Engineer: The target is a single-stranded DNA-binding protein from an unclassified Cellvibrio, and the binder is a helical minibinder.

Target: MGNYFAGEGNLGSAPTLSYVPIKNGTEQKPVLKFSVRFNVDKLNQQTNQYEDSGGFWGKVEIWGKRAEIFNDHLVKGARVYVAGSQSQETFTATKGEYAGQERTTTVISADVVAIVPLGIEKIIYAERKGNANGNSGGDSYDYANQQIPHDYADDIPE

Starting binder: MSEYEEAIYEIQQKLNKRFDAFKEMSAIVETIEELKDIYEFANDGLNRLMEKVKGTKYEKEFEKILKEIQGKMKEYFEKIVKEYKEEEEEQ

Computed backbone of the complex, before any changes:
Amino acid sequence: MGNYFAGEGNLGSAPTLSYVPIKNGTEQKPVLKFSVRFNVDKLNQQTNQYEDSGGFWGKVEIWGKRAEIFNDHLVKGARVYVAGSQSQETFTATKGEYAGQERTTTVISADVVAIVPLGIEKIIYAERKGNANGNSGGDSYDYANQQIPHDYADDIPE
Amino acid sequence: MSEYEEAIYEIQQKLNKRFDAFKEMSAIVETIEELKDIYEFANDGLNRLMEKVKGTKYEKEFEKILKEIQGKMKEYFEKIVKEYKEEEEEQ
Repeated sequence: MGNYFAGEGNLGSAPTLSYVPIKNGTEQKPVLKFSVRFNVDKLNQQTNQYEDSGGFWGKVEIWGKRAEIFNDHLVKGARVYVAGSQSQETFTATKGEYAGQERTTTVISADVVAIVPLGIEKIIYAERKGNANGNSGGDSYDYANQQIPHDYADDIPE
Repeated sequence: MSEYEEAIYEIQQKLNKRFDAFKEMSAIVETIEELKDIYEFANDGLNRLMEKVKGTKYEKEFEKILKEIQGKMKEYFEKIVKEYKEEEEEQ
């Protein structure tokens, strides 16, 4: 049984998309990996300004179809909220002052990654399919009758 | 210890902790590109702290400590880059 984590932080590195073989190599599952500096700002009552009260590095993994989508939208420095299963992974360092030593890092298998729009100039949604002349699928017709983008309603896992 | 000296001590501890975090993360990264990203991220964070202390009575001493820590971080970063390059030269 693992812990559940929820926190907010900034990407320290560009994400990396890769594909992992599953089902005896007959299928590949995408995974997006990136490092996040999670932090908690506290109000300094003497200055009336927020200060970084601490933080830690975590490795975040997004599995499945969402990995490819987030790869198109996450950049170094982006601020995100992350929620998911937390574990600790042990490895042997190979470089630097810790070379040859076992080290532990926090890994989060994300259920939720939400982009905090700090530093985003504009958000543009894809055009709705219901206005296309290709009215051959019921889903495009149903999509045209929605007041909000359908993908917003389906992004929250159950 | 005066309030000024206590504040300088706390600043020094916070900056040392940031350097320690960089050293720990540099052991976790897998590529030179990731290392460079993490180094730039850490260094940008230190520069943002400098902006917060401008105009305060701590500015000069903070800048001195910050430059010292940034120098250590740069030296450590360059050491790890060299280790990656030595690995490539073996094969």

What site does it occupy?

Analyst: Binder helices 1 and 2 cover the target's strands around Trp57 and Lys59, while helix 3 meets the target loop holding Lys95 and Glu97. All structures and binding effects here are model predictions, not experimental findings.

Engineer: Does Phe41Ser, in helix 2, impair binding?

Analyst: No, predicted binding is about unchanged. Phenylalanine lies against target Asn10, Leu11, Gly12, Arg37 and Trp57. Serine keeps only Gly12, but a hydrogen bond to its backbone may compensate. The starting design remains the current lead.

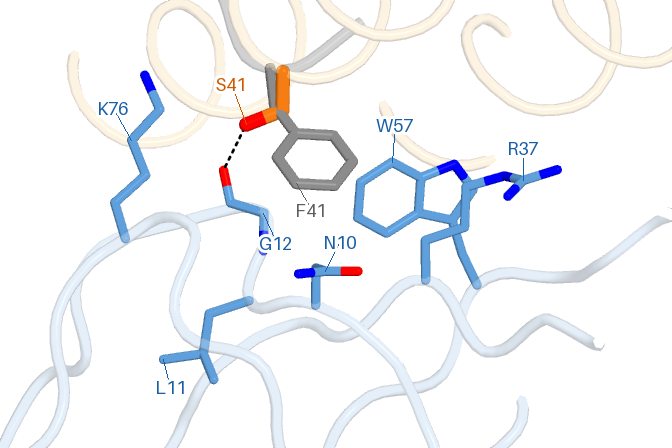
Phe41Ser near target Gly12 and Trp57, with the old side chain gray, the new one orange and target residues blue. Dashes in these pictures mark polar contacts in a single prediction; only those that persist from model to model count as bonds in the text.

Engineer: With Lys23Glu in helix 1 and Asp37Pro in helix 2, does the binder attach better?

Analyst: No, it is predicted to attach far less well, so both are dropped. Lys23 forms a salt bridge with target Glu97, and Asp37 with target Lys76. The variant has no reliable placement, but charge repulsion or proline disrupting the helix could be responsible.

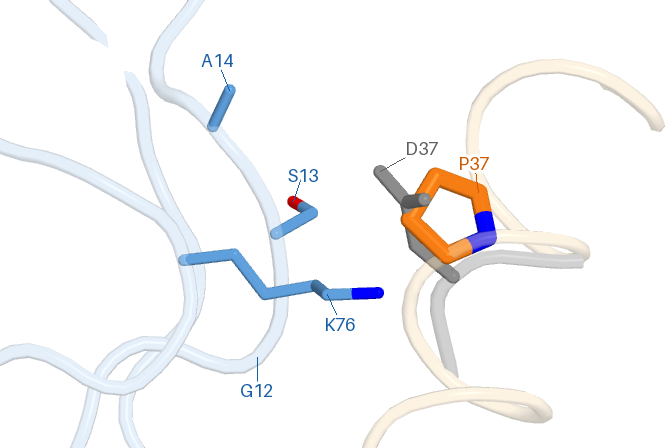
Asp37Pro near target Ser13, Ala14 and Lys76.

Engineer: Do Ile28Glu in helix 1 and Glu87Trp in helix 3 help or hurt?

Analyst: Neither, by prediction, so the current lead stays. The binder shifts, and Glu28 keeps isoleucine's contacts with target Phe91 and Thr105 while hydrogen-bonding to Thr105 and, through its backbone, Lys59. Trp87 loses the salt bridge to target Lys95. Gains and losses may cancel.

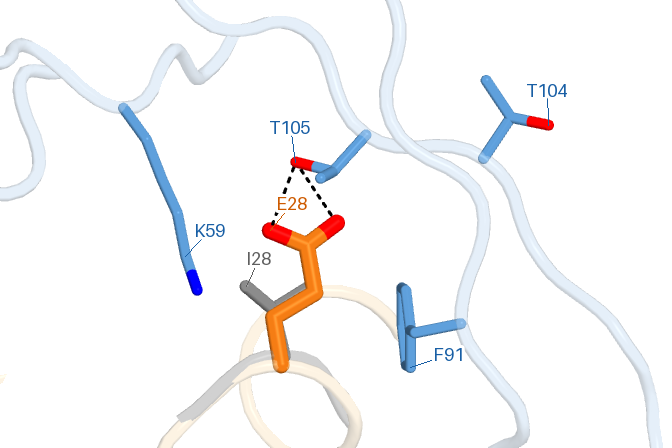
Ile28Glu near target Lys59, Phe91 and Thr105.

Engineer: Where does Ala27Leu in helix 1, with Ile80Val and Glu87Ser in helix 3, stand against the current lead?

Analyst: Behind it in predicted binding, and not kept. Leucine reaches further than alanine, meeting target Phe91, Tyr98 and Arg103. However, the shorter Val80 and Ser87 give up packing and a salt bridge with target Lys95, which may outweigh that.

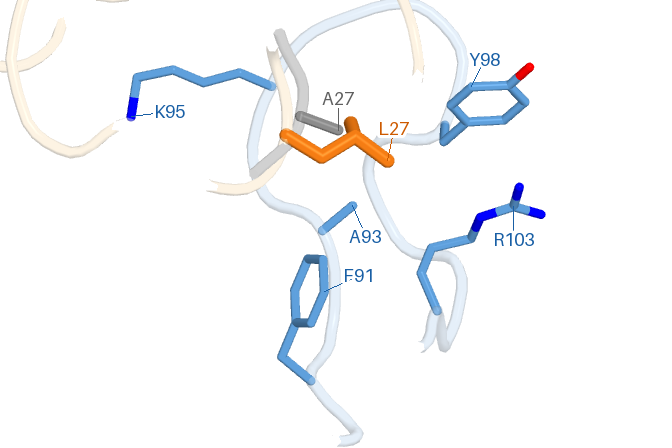
Ala27Leu near target Phe91, Tyr98 and Arg103.

Engineer: Evaluate Glu24Trp and Ile28Val in helix 1, with Glu34Gln in helix 2.

Analyst: Predicted affinity decreases, and they are discarded. The binder shifts, and neutral Trp24 and Gln34 lose salt bridges to target Arg103 and Lys59 respectively. The smaller Val28 no longer reaches target Thr105. Any of these could contribute.

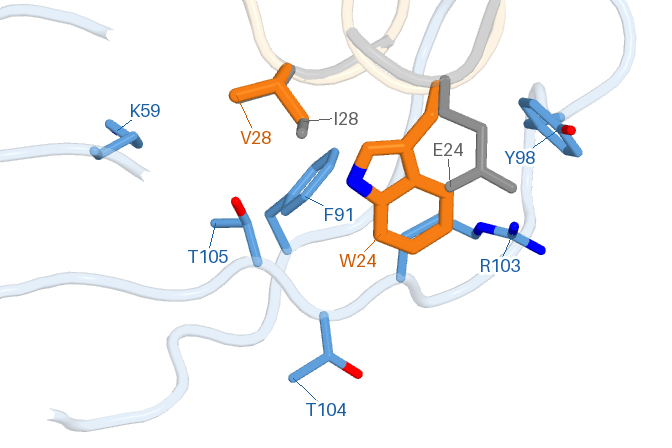
Ile28Val and Glu24Trp near target Lys59, Arg103 and Thr105.

Engineer: Do Tyr76His, Tyr84Gln and Glu87Asp, all in helix 3, impair binding?

Analyst: Yes, predicted binding is impaired, so the current lead holds. Gln84 trades packing for a hydrogen bond with target Lys95, and Asp87 preserves that salt bridge. The likeliest cost is His76, seemingly too short for tyrosine's hydrogen bond to the target's Glu97 backbone.

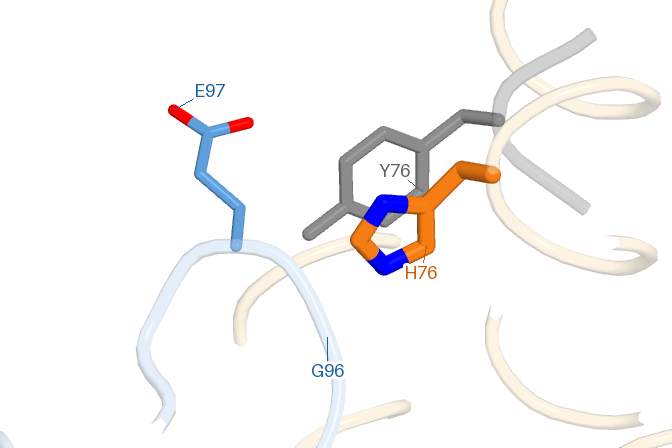
Tyr76His near target Gly96 and Glu97.

Engineer: Does it attach better after Lys23Tyr and Met25Val in helix 1, plus Asp37Gln in helix 2?

Analyst: No, far less well in the model, and none is kept. Val25 still touches target Trp57, but Tyr23 and Gln37 replace salt bridges to target Glu97 and Lys76 with neutral contacts. The binder shifts, and its Glu24 loses target Arg103. Charge pairing probably matters here.

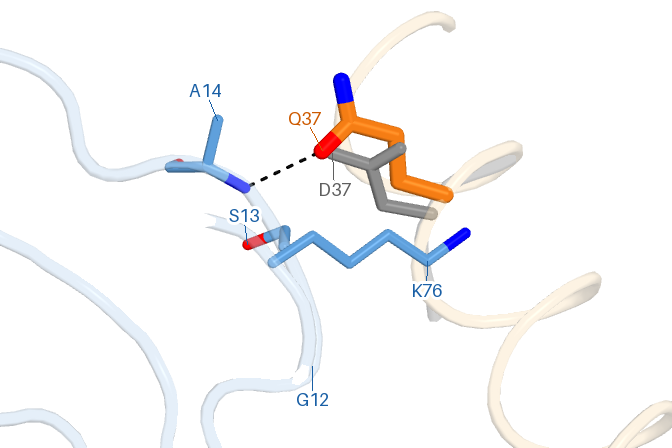
Asp37Gln near target Ser13, Ala14 and Lys76.

Engineer: Do Ala21Glu in helix 1 and Glu30Gln in the following loop help or hurt?

Analyst: They help, by prediction, and join the current lead. Alanine only grazes target Arg37, whereas glutamate has the length and charge for a salt bridge. Binder Arg18 also settles against that arginine. Position 30 has no lasting contact either way, so Glu21 is the likelier cause.

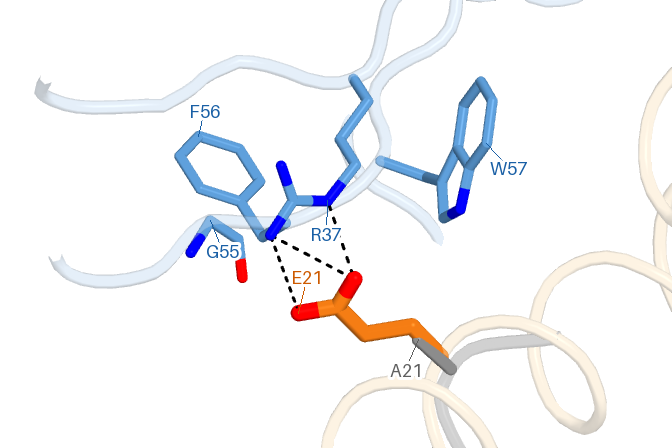
Ala21Glu near target Arg37 and Trp57.

Engineer: Where do Glu21Tyr in helix 1 and Glu34Tyr in helix 2 leave the binder?

Analyst: Far behind the current lead in predicted binding, so both go. No dependable pose emerges. Tyrosine cannot keep Glu21's salt bridge to target Arg37, and although Glu34 has no steady contact in the current lead, a bulky ring might crowd the interface.

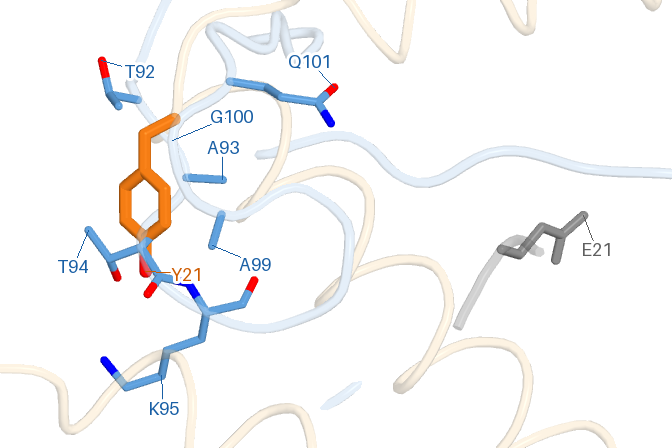
Glu21Tyr, laid onto the earlier design's pose, with target Thr92, Ala93 and Lys95.

Engineer: Evaluate Met25Tyr, in helix 1.

Analyst: Predicted affinity increases, and this becomes the current lead. Like methionine, tyrosine rests against target Trp57, but it also touches and hydrogen-bonds to target Ser35. A ring with a hydroxyl seems to suit these aromatic and polar neighbours. Binder Glu34 also bonds to Ser35, though binder Glu24 loses its salt bridge to target Arg103.

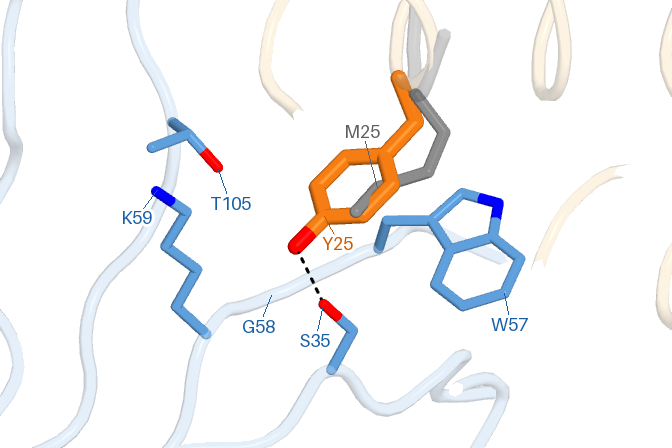
Met25Tyr near target Ser35, Trp57 and Lys59.

Engineer: Do Tyr25Ser in helix 1 and Phe41Trp in helix 2 impair binding?

Analyst: Yes, severely in the prediction, so both are dropped. Ser25 hydrogen-bonds to target Trp57 but loses the ring's packing and target Ser35. Trp41 keeps target Arg37 and Trp57 but leaves Asn10, Leu11 and Gly12. The binder shifts, perhaps because the larger ring fits poorly.

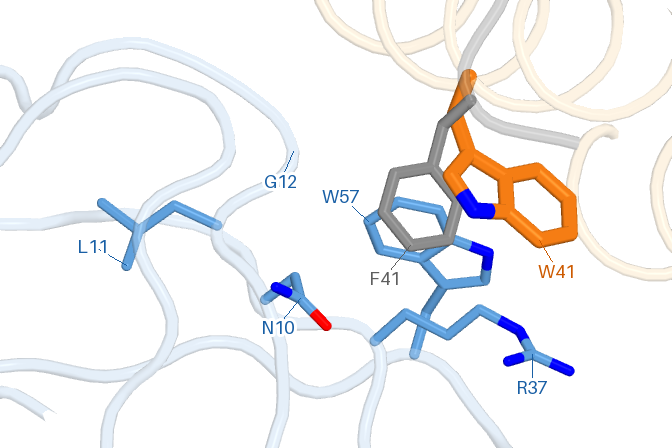
Phe41Trp near target Gly12, Arg37 and Trp57.

Engineer: With Glu21Gln and Glu24Asp in helix 1, and Glu87Tyr in helix 3, does it attach better?

Analyst: No, predicted attachment is far weaker, and the current lead stands. Asp24 swaps contact with target Tyr98 for a salt bridge to Arg103. Gln21 hydrogen-bonds to the target's Gly55 backbone but loses the bridge to Arg37, and Tyr87 loses the one to target Lys95. Since Glu87 is replaceable in round three, position 21 is the stronger suspect.

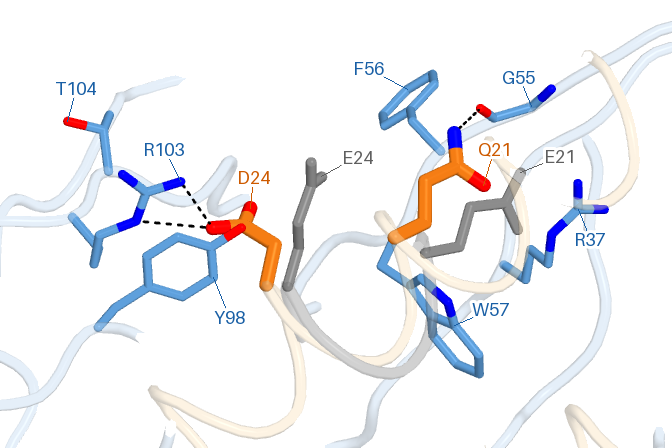
Glu21Gln and Glu24Asp near target Arg37, Gly55 and Arg103.

Engineer: Do Ile11Tyr, Lys14Met and Ile28Ser, all in helix 1, help or hurt?

Analyst: They help predicted binding and enter the current lead. Tyr11 hydrogen-bonds to target Glu51, which isoleucine cannot do, while Met14 gives up a salt bridge to it. Ser28 keeps target Thr105, adds Phe91 and hydrogen-bonds to Lys59. Its small size may let binder Tyr25 reach Lys59 too, but no edit can be credited alone.

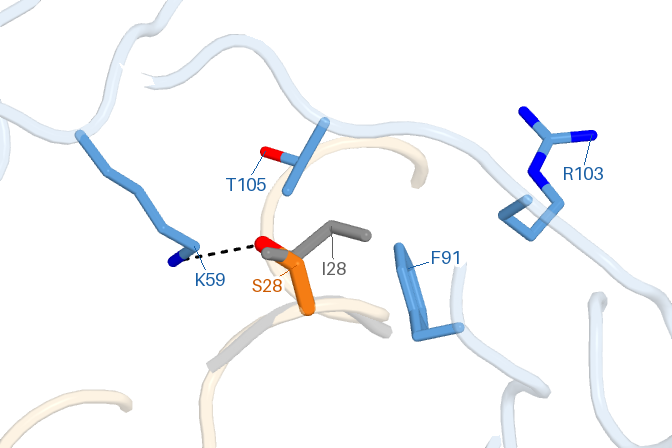
Ile28Ser near target Lys59, Phe91 and Thr105.

Engineer: Where does a variant with Asp37Asn, Leu49Arg and Lys52Asp, all in helix 2, stand?

Analyst: Behind the current lead in predicted binding, so it is set aside. Asn37 still hydrogen-bonds to target Lys76 but loses the salt bridge and the bond to Ala14's backbone. Asp52 loses lysine's bond to the target's Tyr50 backbone, while position 49 contributes little contact either way. The lost bonds plausibly explain it.

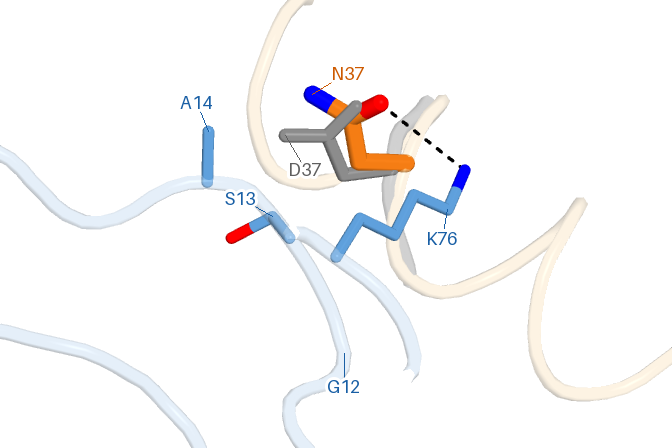
Asp37Asn near target Ala14 and Lys76.

Engineer: Evaluate Glu3Leu, Glu6Gln and Glu10Lys, early in helix 1.

Analyst: There is no discernible effect on predicted affinity, and they are not kept. Glu3 only brushes target Gln46, and none of the replacements holds a contact.

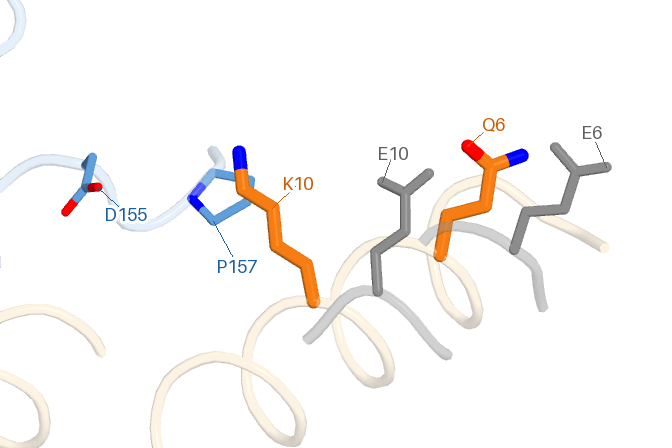
Glu10Lys and Glu6Gln with target Asp155 and Pro157.

Engineer: Which design is best overall?

Analyst: The current lead, carrying Ile11Tyr, Lys14Met, Ala21Glu, Met25Tyr, Ile28Ser and Glu30Gln, is predicted to bind far better than the start.

Final binder: MSEYEEAIYEYQQMLNKRFDEFKEYSASVQTIEELKDIYEFANDGLNRLMEKVKGTKYEKEFEKILKEIQGKMKEYFEKIVKEYKEEEEEQ

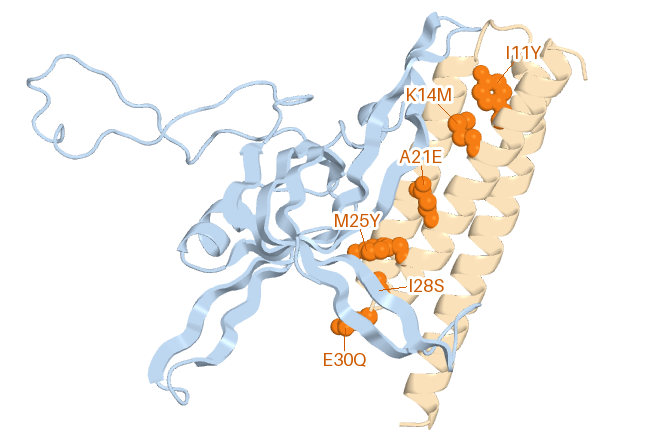
The final complex, target pale blue and binder pale orange, with changed side chains as orange spheres.

Engineer: What does this target want from a binder?

Analyst: The predictions favor tyrosine at binder position 25, against target Ser35 and Trp57, the only gain traced to a single edit. Combined edits suggest complementary charges: binder Glu21, Lys23 and Asp37 facing target Arg37, Glu97 and Lys76 respectively. They also support a small polar residue at binder position 28, near target Lys59, and tyrosines at 11 and 76, hydrogen-bonding to target Glu51 and the Glu97 backbone.

Binder position 41 accepts phenylalanine or, in the starting design, serine, and the start of helix 1 tolerates change. The predictions argue against removing those paired charges, putting proline in helix 2, shrinking Tyr25, or trimming several helix 3 contacts with the target's Lys95 loop at once.